Fitting an antibody to Helicobacter pylori iron transport protein A

This site on putative Fe(2+) transport protein A from Helicobacter pylori posed a mixed chemical problem. Arginine and lysine side chains lay beside hydrophobic residues, on a surface built from helices, strands and loops. A binder had to cover the greasy parts without burying charges or backbone polar groups that had no partner.

The target sequence: MTLNEAIKDKTYEIVEIANCDEALKKRFLSFGIHEGVQCTLLHSSMKKATLSIKINRIQVALRSHEAQYLIIKESAQE

The starting antibody Fv: VH: QVQLQESGPGLVKPSQTLSLTCSFSGFSLSTLGSVVGWIRQPSGKGLEWLAHIYWVDLKFYNPSLKSRLTISKDTSKNQVSLKITSVTAADTAVYFCARIDPANFGTDSWGQGTLVTVSS VL: DIQMTQSTSSLSASVGDRVTITCRASQSIDELLNWYQQKPGKAVKLLIYWADELQSGVPSRFSGSGSGTDYTLTISSLQQEDFATYFCQQVYTDEYTFGQGTKLEIK

Backbone model:
């Protein structure tokens, strides 16, 4: 499942960054987004075109066309 | 409280480089995930986004001006700078610096602006 | 480059009126649109982000709506302090663009 399918206030583990352009990879790495990192969905726009997530103690927005490249699974600890 | 203040030369001759500095307080580029940008407005006209820079060295520029723009930061001084090379009268404007919230892409705190006039 | 068009450059209205300001994008922007208020002598103020989310401290008479390419800012009952210039902005890409602005004047 991708980060676009995340449920509010639930924590996920990023298991893969799908193939995307170098600019978007740079954005993910700049936010500390990589395999094994946990994130929590905090807020989304009404139509889920934009997501605000907590990751590495910061809050950042990702557009749905960015978040689709983040493959997630539910965290074993919630 | 978030505050931003622009500093610039006031008057610049054509073909020279315009240098602007944004000094800010109430947030830091090093620890809070904040983003600082530059916007300009010619007299009686609309707003034009120029560039923005993240707490990491991730930068974005207006594509029509990219060859003339350089944005940089000095995190230790809480300052962000913009340079515009080869200025013409079309670069006469009020220049604003502003904070962009990375959690929603809203530009939620603006400086008062500084006028820069390009004239002989 | 995503072009943002505010087809009305100036709008006259009276206190108490319901006012609607429109903004059109040159492509779908997935509700990634902000609204700003500018008054002479004052800092520019963010009103709305994500097309319809009200920024903290903004009066509830302001609202936003729209989807795809077409967006609106509505003031439900115009107040004296609302006479200003209003700008839309797309944030669908990191190369942000603004509409040209709509000046709201007292009739």
């Amino acid at each position: 499942m991708t980060l676009n399918e995340a449920i509010k206030d639930k924590t996920y583990e990023i298991v893969e960054i799908a193939n995307c352009d170098e600019a978007l990879k740079k954005r993910f790495l700049s936010f500390g987004i990589h395999e094994g990192v946990q994130c929590t969905l905090l807020h989304s726009s009404m139509k889920k075109a934009t997501l605000s997530i907590k990751i590495n103690r910061i809050q950042v927005a990702l557009r749905s066309h960015e978040a689709q490249y983040l493959i997630i699974k539910e965290s074993a600890q919630e | 409280q978030v505050q931003l203040q622009e500093s610039g030369p006031g008057l610049v001759k054509p073909s020279q480089t315009l240098s602007l500095t944004c000094s800010f307080s109430g947030f830091s580029l090093s620890t809070l995930g904040s983003v600082v940008g530059w916007i300009r407005q010619p007299s009686g006209k609309g707003l034009e986004w120029l560039a923005h820079i993240y707490w990491v060295d991730l930068k974005f520029y207006n594509p029509s001006l990219k060859s003339r723009l350089t944005i940089s930061k000095d995190t230790s001084k809480n300052q962000v700078s913009l340079k515009i090379t080869s200025v013409t009268a079309a670069d006469t404007a009020v220049y604003f610096c502003a904070r962009i919230d990375p959690a929603n892409f809203g530009t939620d705190s603006w400086g008062q602006g500084t006028l820069v006039t390009v004239s002989s | 480059d995503i072009q943002m068009t505010q087809s009305t450059s100036s709008l006259s209205a009276s206190v108490g009126d319901r006012v609607t300001i429109t903004c059109r994008a040159s492509q779908s922007i997935d509700e990634l649109l902000n609204w700003y208020q500018q008054k002479p002598g004052k800092a520019v103020k963010l009103l709305i982000y994500w097309a319809d989310e009200l920024q903290s401290g903004v009066p509830s008479r302001f609202s936003g709506s729209g989807s795809g390419t077409d967006y609106t800012l509505t003031i439900s009952s115009l107040q004296q302090e609302d006479f200003a210039t209003y700008f839309c902005q797309q944030v669908y890409t990191d190369e942000y663009t603004f509409g040209q602005g709509t000046k709201l004047e007292i009739k």

All structures and binding effects described here were computed, and none were measured. Binder residues carry a VH or VL label and are numbered sequentially along each chain, not by an antibody scheme; residues with no chain label belong to the target. Each step was made on the running best and compared with it.

1. The VL V91E mutation in CDR-L3 spared predicted affinity for the target. Valine and glutamate both hydrogen-bonded to R63 through the backbone, which may explain why the side chain mattered little. The new acid formed no salt bridge, and the starting design remained the running best.

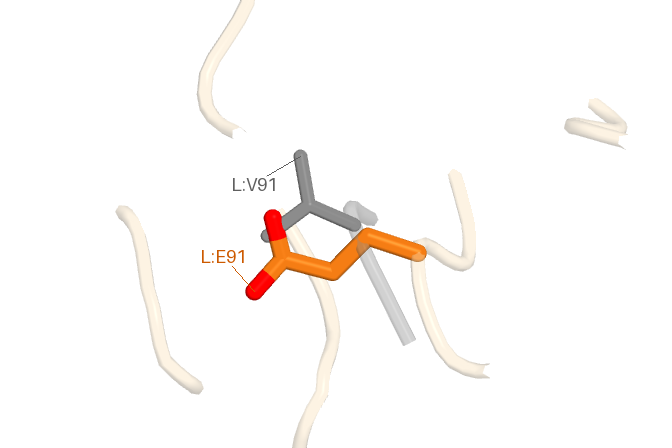
VL V91E, with no target residue near enough to draw; close-ups show old side chains in gray, new ones in orange and target residues in blue. Each close-up shows one of several predicted models, with close polar atoms joined by dashes; only those that persist from model to model count as bonds in the text.

2. The likely effect of VL T93D, also in CDR-L3, was that binding got neither stronger nor weaker. Threonine's backbone hydrogen bond to R63 gave way to a glancing contact. Elsewhere, VH G33 gained a backbone hydrogen bond with S30, perhaps offsetting the loss. The mutation was not kept.

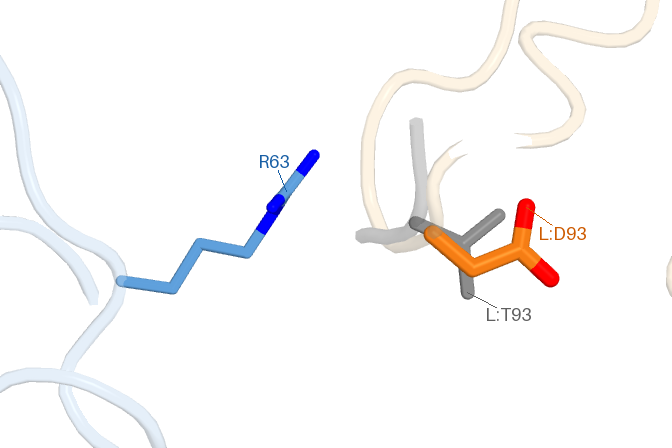
VL T93D with target R63.

3. VH A103G in CDR-H3 made predicted binding weaker and was dropped. Alanine had rested against Q59, whereas glycine made backbone hydrogen bonds to S52 and Q59. Removing the methyl group both takes away packing surface and loosens a loop, and those costs may have outweighed the new bonds.

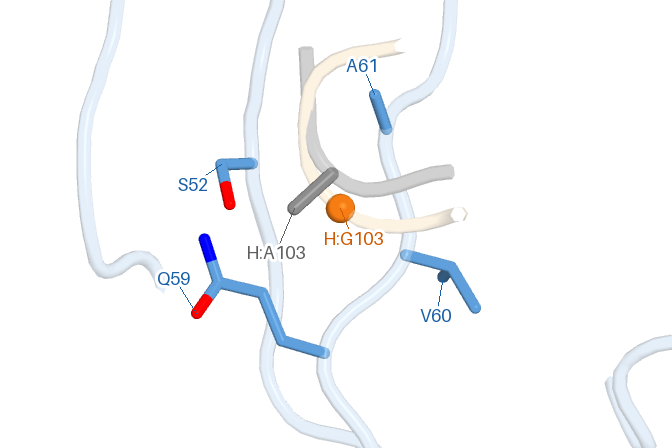
VH A103G with target S52, Q59, V60 and A61.

4. The VL Y92T variant's affinity was estimated to be probably lower than that of the running best, so tyrosine stayed. This CDR-L3 position kept its backbone hydrogen bonds to R63 and H65, but threonine did not reproduce the ring's packing against H65. That loss, along with reduced packing by VL L32 and VL W50, could account for a decline.

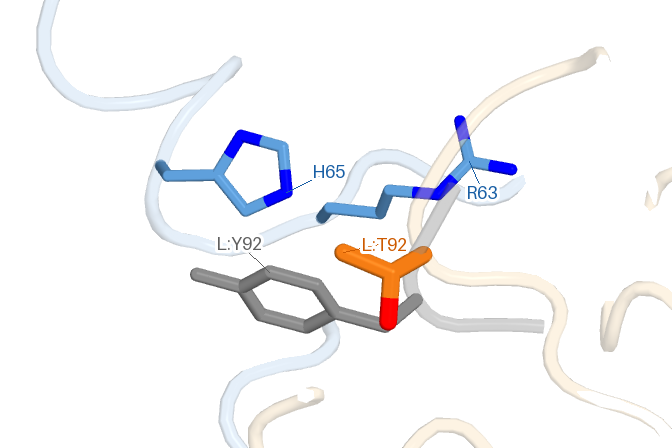
VL Y92T with target R63 and H65.

5. When introduced together, VL E31D, VL V91T and VL D94E had no clear effect on modelled binding and were not kept. In CDR-L1, VL D31 only grazed K47. In CDR-L3, VL T91 preserved the backbone bond to R63, while VL E94 kept the salt bridge to R63, lost the one to R27 and still sat near the like-charged E66.

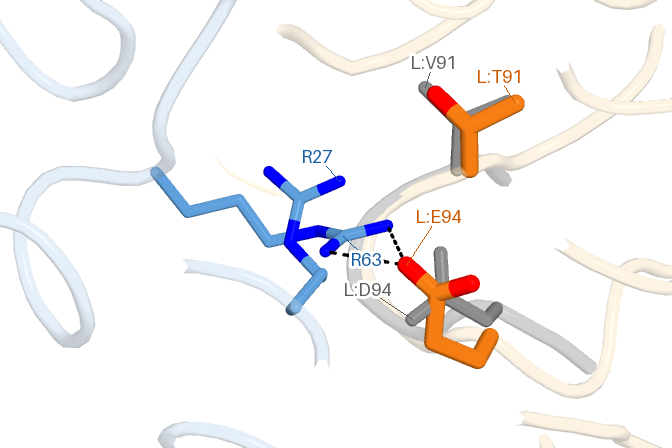
VL D94E and VL V91T with target R27 and R63.

6. For VH F105M in CDR-H3, the affinity prediction showed no real departure from the running best. Methionine lay against A61 and R63 just as phenylalanine had, suggesting that a flexible hydrophobic chain could stand in for the ring. Phenylalanine was retained.

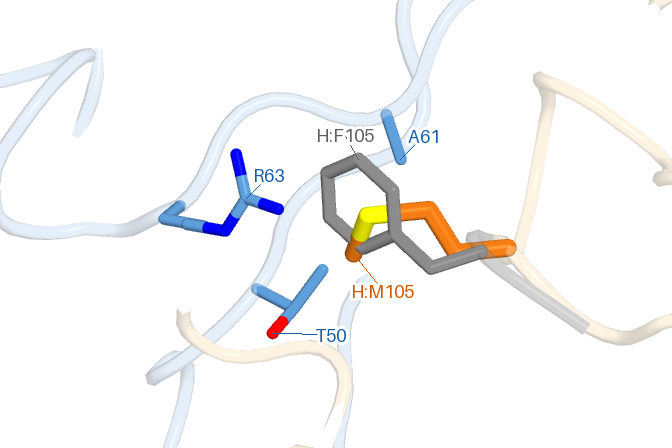
VH F105M with target T50, A61 and R63.

7. The VL E31D mutation, now on its own, left predicted affinity about where it was. Glutamate had brushed K47 and A49, and the shorter aspartate settled against K48 without forming a salt bridge. This peripheral position seemed indifferent to the length of its acid, and the starting design carried on.

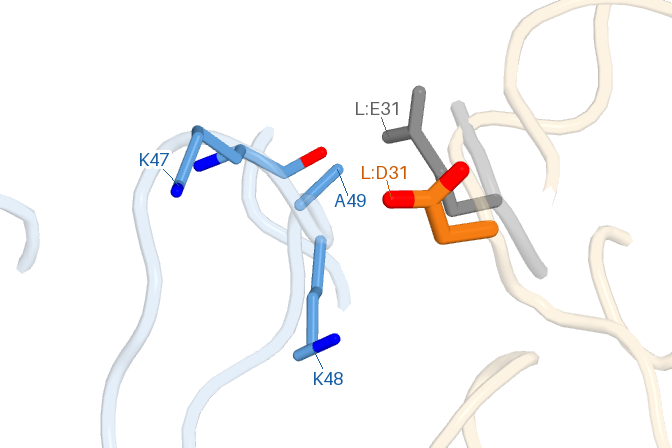
VL E31D with target K47, K48 and A49.

8. The likely effect of combining VH L58W, VL E31G and VL W50K was that binding got far weaker. Beforehand, VH L58 in CDR-H2 had leaned on the helix at K26 and R27, and VL W50 in CDR-L2 had covered H43, S44, S45 and T50. The variant could not be placed reliably on the target, so neither new contacts nor individual blame could be assigned. The set was discarded.

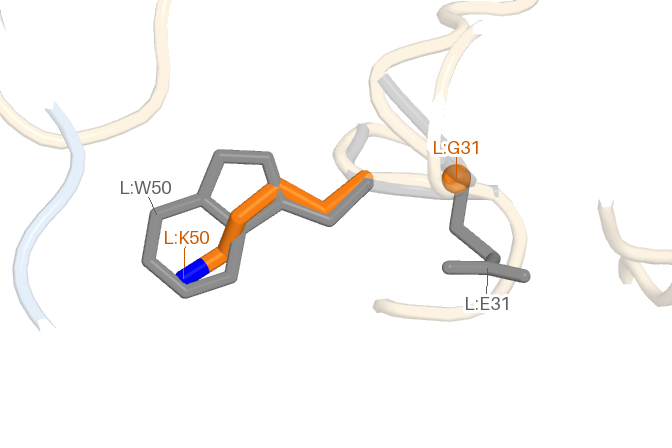
VL W50K and VL E31G, with the old binder laid onto the new pose and no target residue near enough to draw.

9. VL L32S in CDR-L1 made little difference to computed binding. Leucine had packed against T50 and R63, which the small, polar serine scarcely reached. VH F105 picked up contact with T50, possibly compensating. Leucine stayed in place.

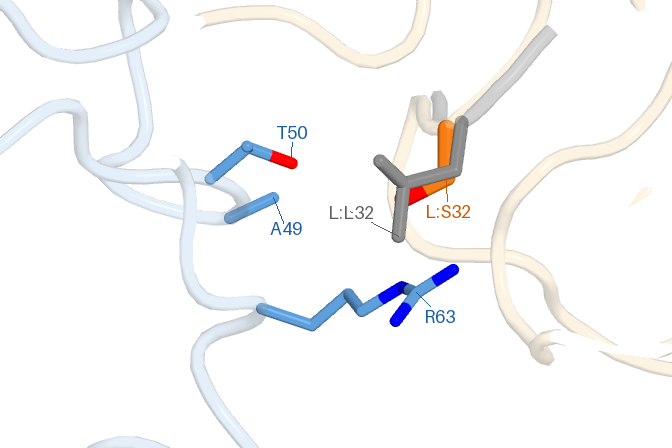
VL L32S with target A49, T50 and R63.

10. The VL D94W variant's affinity was estimated to be higher, and it became the running best. Aspartate had formed salt bridges with R27 and R63, but close to the negative charge of E66. Tryptophan instead packed against those arginines, whose flat, charged ends generally suit an aromatic face. That packing and relief from repulsion may have helped, although VH also shifted, gaining hydrogen bonds to the backbone of S30.

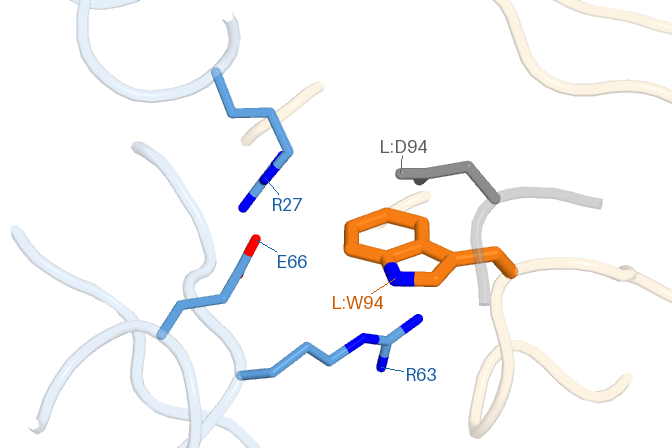
VL D94W with target R27, R63 and E66.

11. When introduced into this binder, VH W55N, VL D30E and VL W94D together improved predicted binding, and all were carried forward. In CDR-H2, VH N55 still touched S30 but lacked tryptophan's hydrogen bond to its backbone. In CDR-L1, VL D30 had hydrogen-bonded to S45, K47 and A49, whereas VL E30 merely skimmed A49 and S64. The reversion to VL D94 restored the salt bridge with R63. With so much given up locally, the contacts did not readily explain the gain, and no single mutation could be credited.

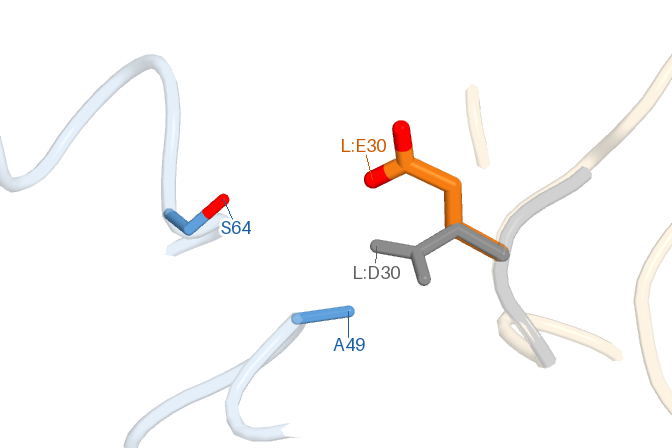
VL D30E with target A49 and S64, the old binder laid onto the new pose.

12. For VH P102V, VH F105W and VL Y92F together, estimated affinity was level with the running best, which stayed as it was. In CDR-H3, VH V102 kept the backbone bond with A61 and added packing on F31. VH W105 also reached F31 and hydrogen-bonded to the backbone of A61, but let go of R63. VL F92 held the backbone bond to R63. Once again, main-chain bonds had survived changes of side chain.

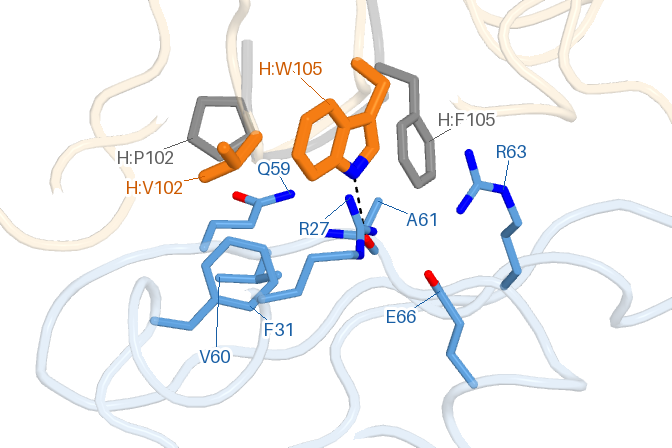
VH F105W and VH P102V with target residues including R27, F31, A61 and R63.

13. The VH F105W mutation alone compromised predicted affinity and was rejected. Phenylalanine had touched R27, A61 and R63; the larger indole traded R27 for L62, while VH L32 in CDR-H1 lost its packing on F31 and G32. Tryptophan had sat differently in step 12, so its fit may have depended on the accompanying mutations.

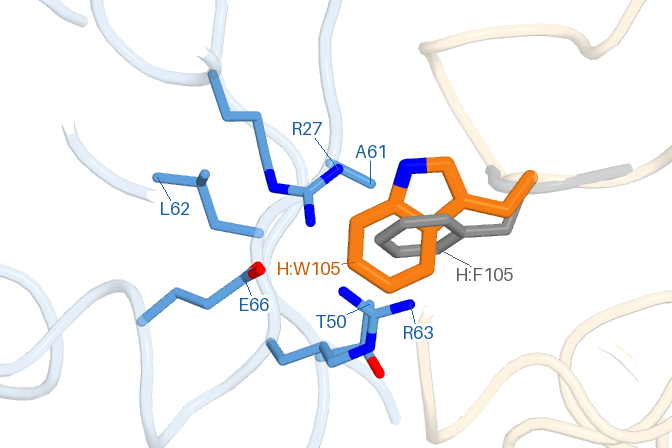
VH F105W with target residues including R27, A61, L62 and R63.

14. The likely effect of VL L32W was that binding got slightly stronger, enough to make this the running best. Tryptophan retained leucine's contacts with T50 and R63, extended across the strand residues A61 and L62, and hydrogen-bonded to the backbone of A49. An indole offers both a broad face and an NH donor, a plausible match for this patch. The small gain, like the earlier tolerance of serine, suggested a supporting role for the position.

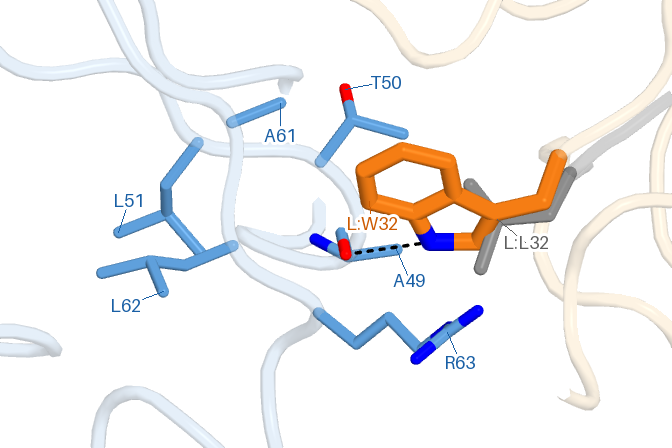
VL L32W with target residues including A49, T50, A61, L62 and R63.

15. VL D94Y made modelled binding far weaker, so aspartate stayed. Tyrosine replaced the R63 salt bridge with hydrogen bonds to R27, R63 and E66, and lay against the arginines. Those contacts did not explain so large a drop, nor did loss of charge alone, since tryptophan had been favored here in step 10. The surrounding interface had changed since then and may have come to rely more on the salt bridge.

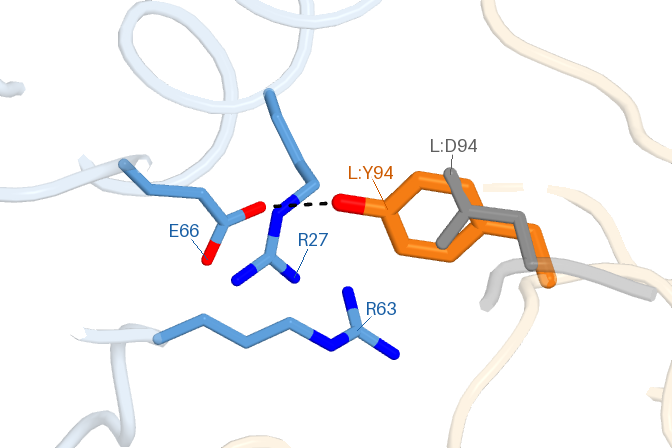
VL D94Y with target R27, R63 and E66.

16. With VH Y54W, VH F105D and VL W50T, affinity was estimated to be far lower than that of the running best. VH Y54 in CDR-H2 had hydrogen-bonded to R27 and covered S30 and F31. VH F105 had met F31, A61 and R63, and VL W50 had met H43, T50 and S52. No trustworthy arrangement of the complex emerged, and the set was dropped. Putting a charge into a largely hydrophobic spot was one plausible cause, but the mutations were not tested separately.

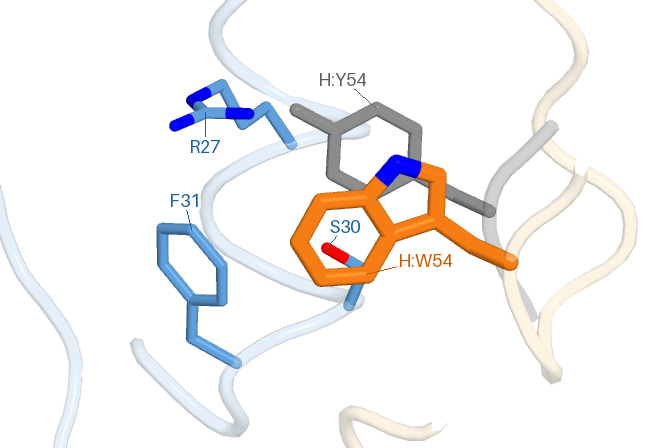
VH Y54W with target R27, S30 and F31.

17. When introduced into CDR-H2, VH L58M severely impaired predicted binding and was not kept. Leucine had spanned A23, K26 and R27 along the helix. Methionine lost A23, and nearby VH Y54 stopped packing on R27. Leucine's branched shape may have braced this region better than a flexible chain, though the contact changes looked modest for such a large effect.

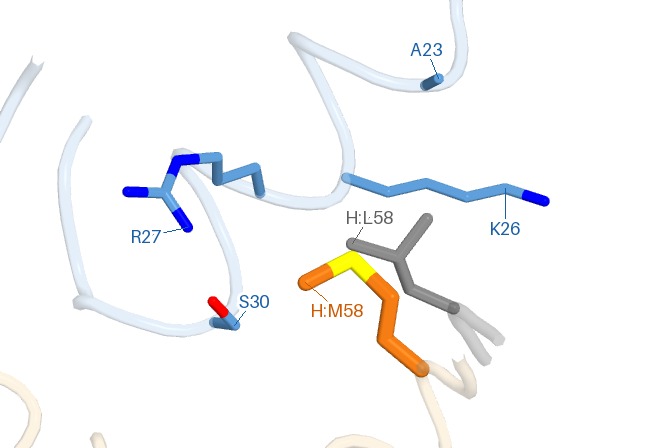
VH L58M with target A23, K26, R27 and S30.

The best design overall came from step 14. It differed from the start by VH W55N, VL D30E and VL L32W, and was predicted to bind far better.

The final sequence: VH: QVQLQESGPGLVKPSQTLSLTCSFSGFSLSTLGSVVGWIRQPSGKGLEWLAHIYNVDLKFYNPSLKSRLTISKDTSKNQVSLKITSVTAADTAVYFCARIDPANFGTDSWGQGTLVTVSS VL: DIQMTQSTSSLSASVGDRVTITCRASQSIEEWLNWYQQKPGKAVKLLIYWADELQSGVPSRFSGSGSGTDYTLTISSLQQEDFATYFCQQVYTDEYTFGQGTKLEIK

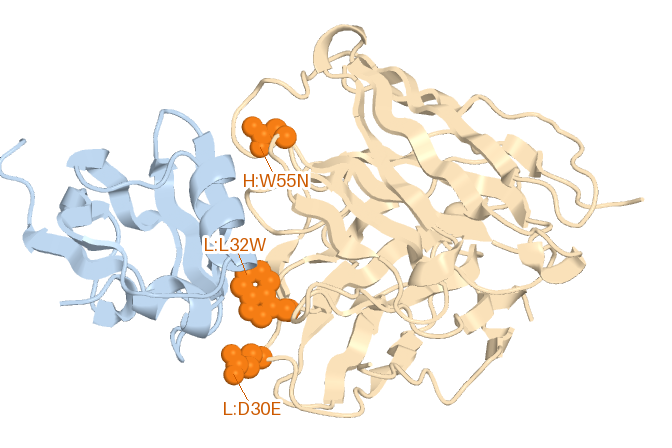
The final complex, with the target in pale blue, the binder in pale orange and side chains that differ from the start as orange spheres.

Along the target's helix from A23 to F31, the predictions favored a closely fitted CDR-H2. That meant a branched hydrophobic side chain at VH L58, accompanied in the best design by the hydrogen-bonding ring of VH Y54, the small polar VH N55 at S30, and a salt bridge from VH D57 to K26. Along the strand from Q59 to R63, they favored backbone pairing by VH P102 and VH A103, with phenylalanine at VH 105, where methionine was also tolerated early on. Tryptophans at VL 32 and VL 50 covered the area around T50.

At R63, the preferred arrangement combined backbone hydrogen bonds from VL V91 and VL Y92 with a salt bridge from VL D94, although tryptophan had done better than that aspartate in the starting background. The predictions argued against glycine at VH 103, methionine at VH 58, tyrosine at VL 94, tryptophan on its own at VH 105 and probably threonine at VL 92. They also warned against the combinations that replaced VL W50 together with VH packing residues. Throughout, extra hydrogen bonds were no guarantee of better predicted binding, and a side chain's value appeared to depend on its shape and its neighbors.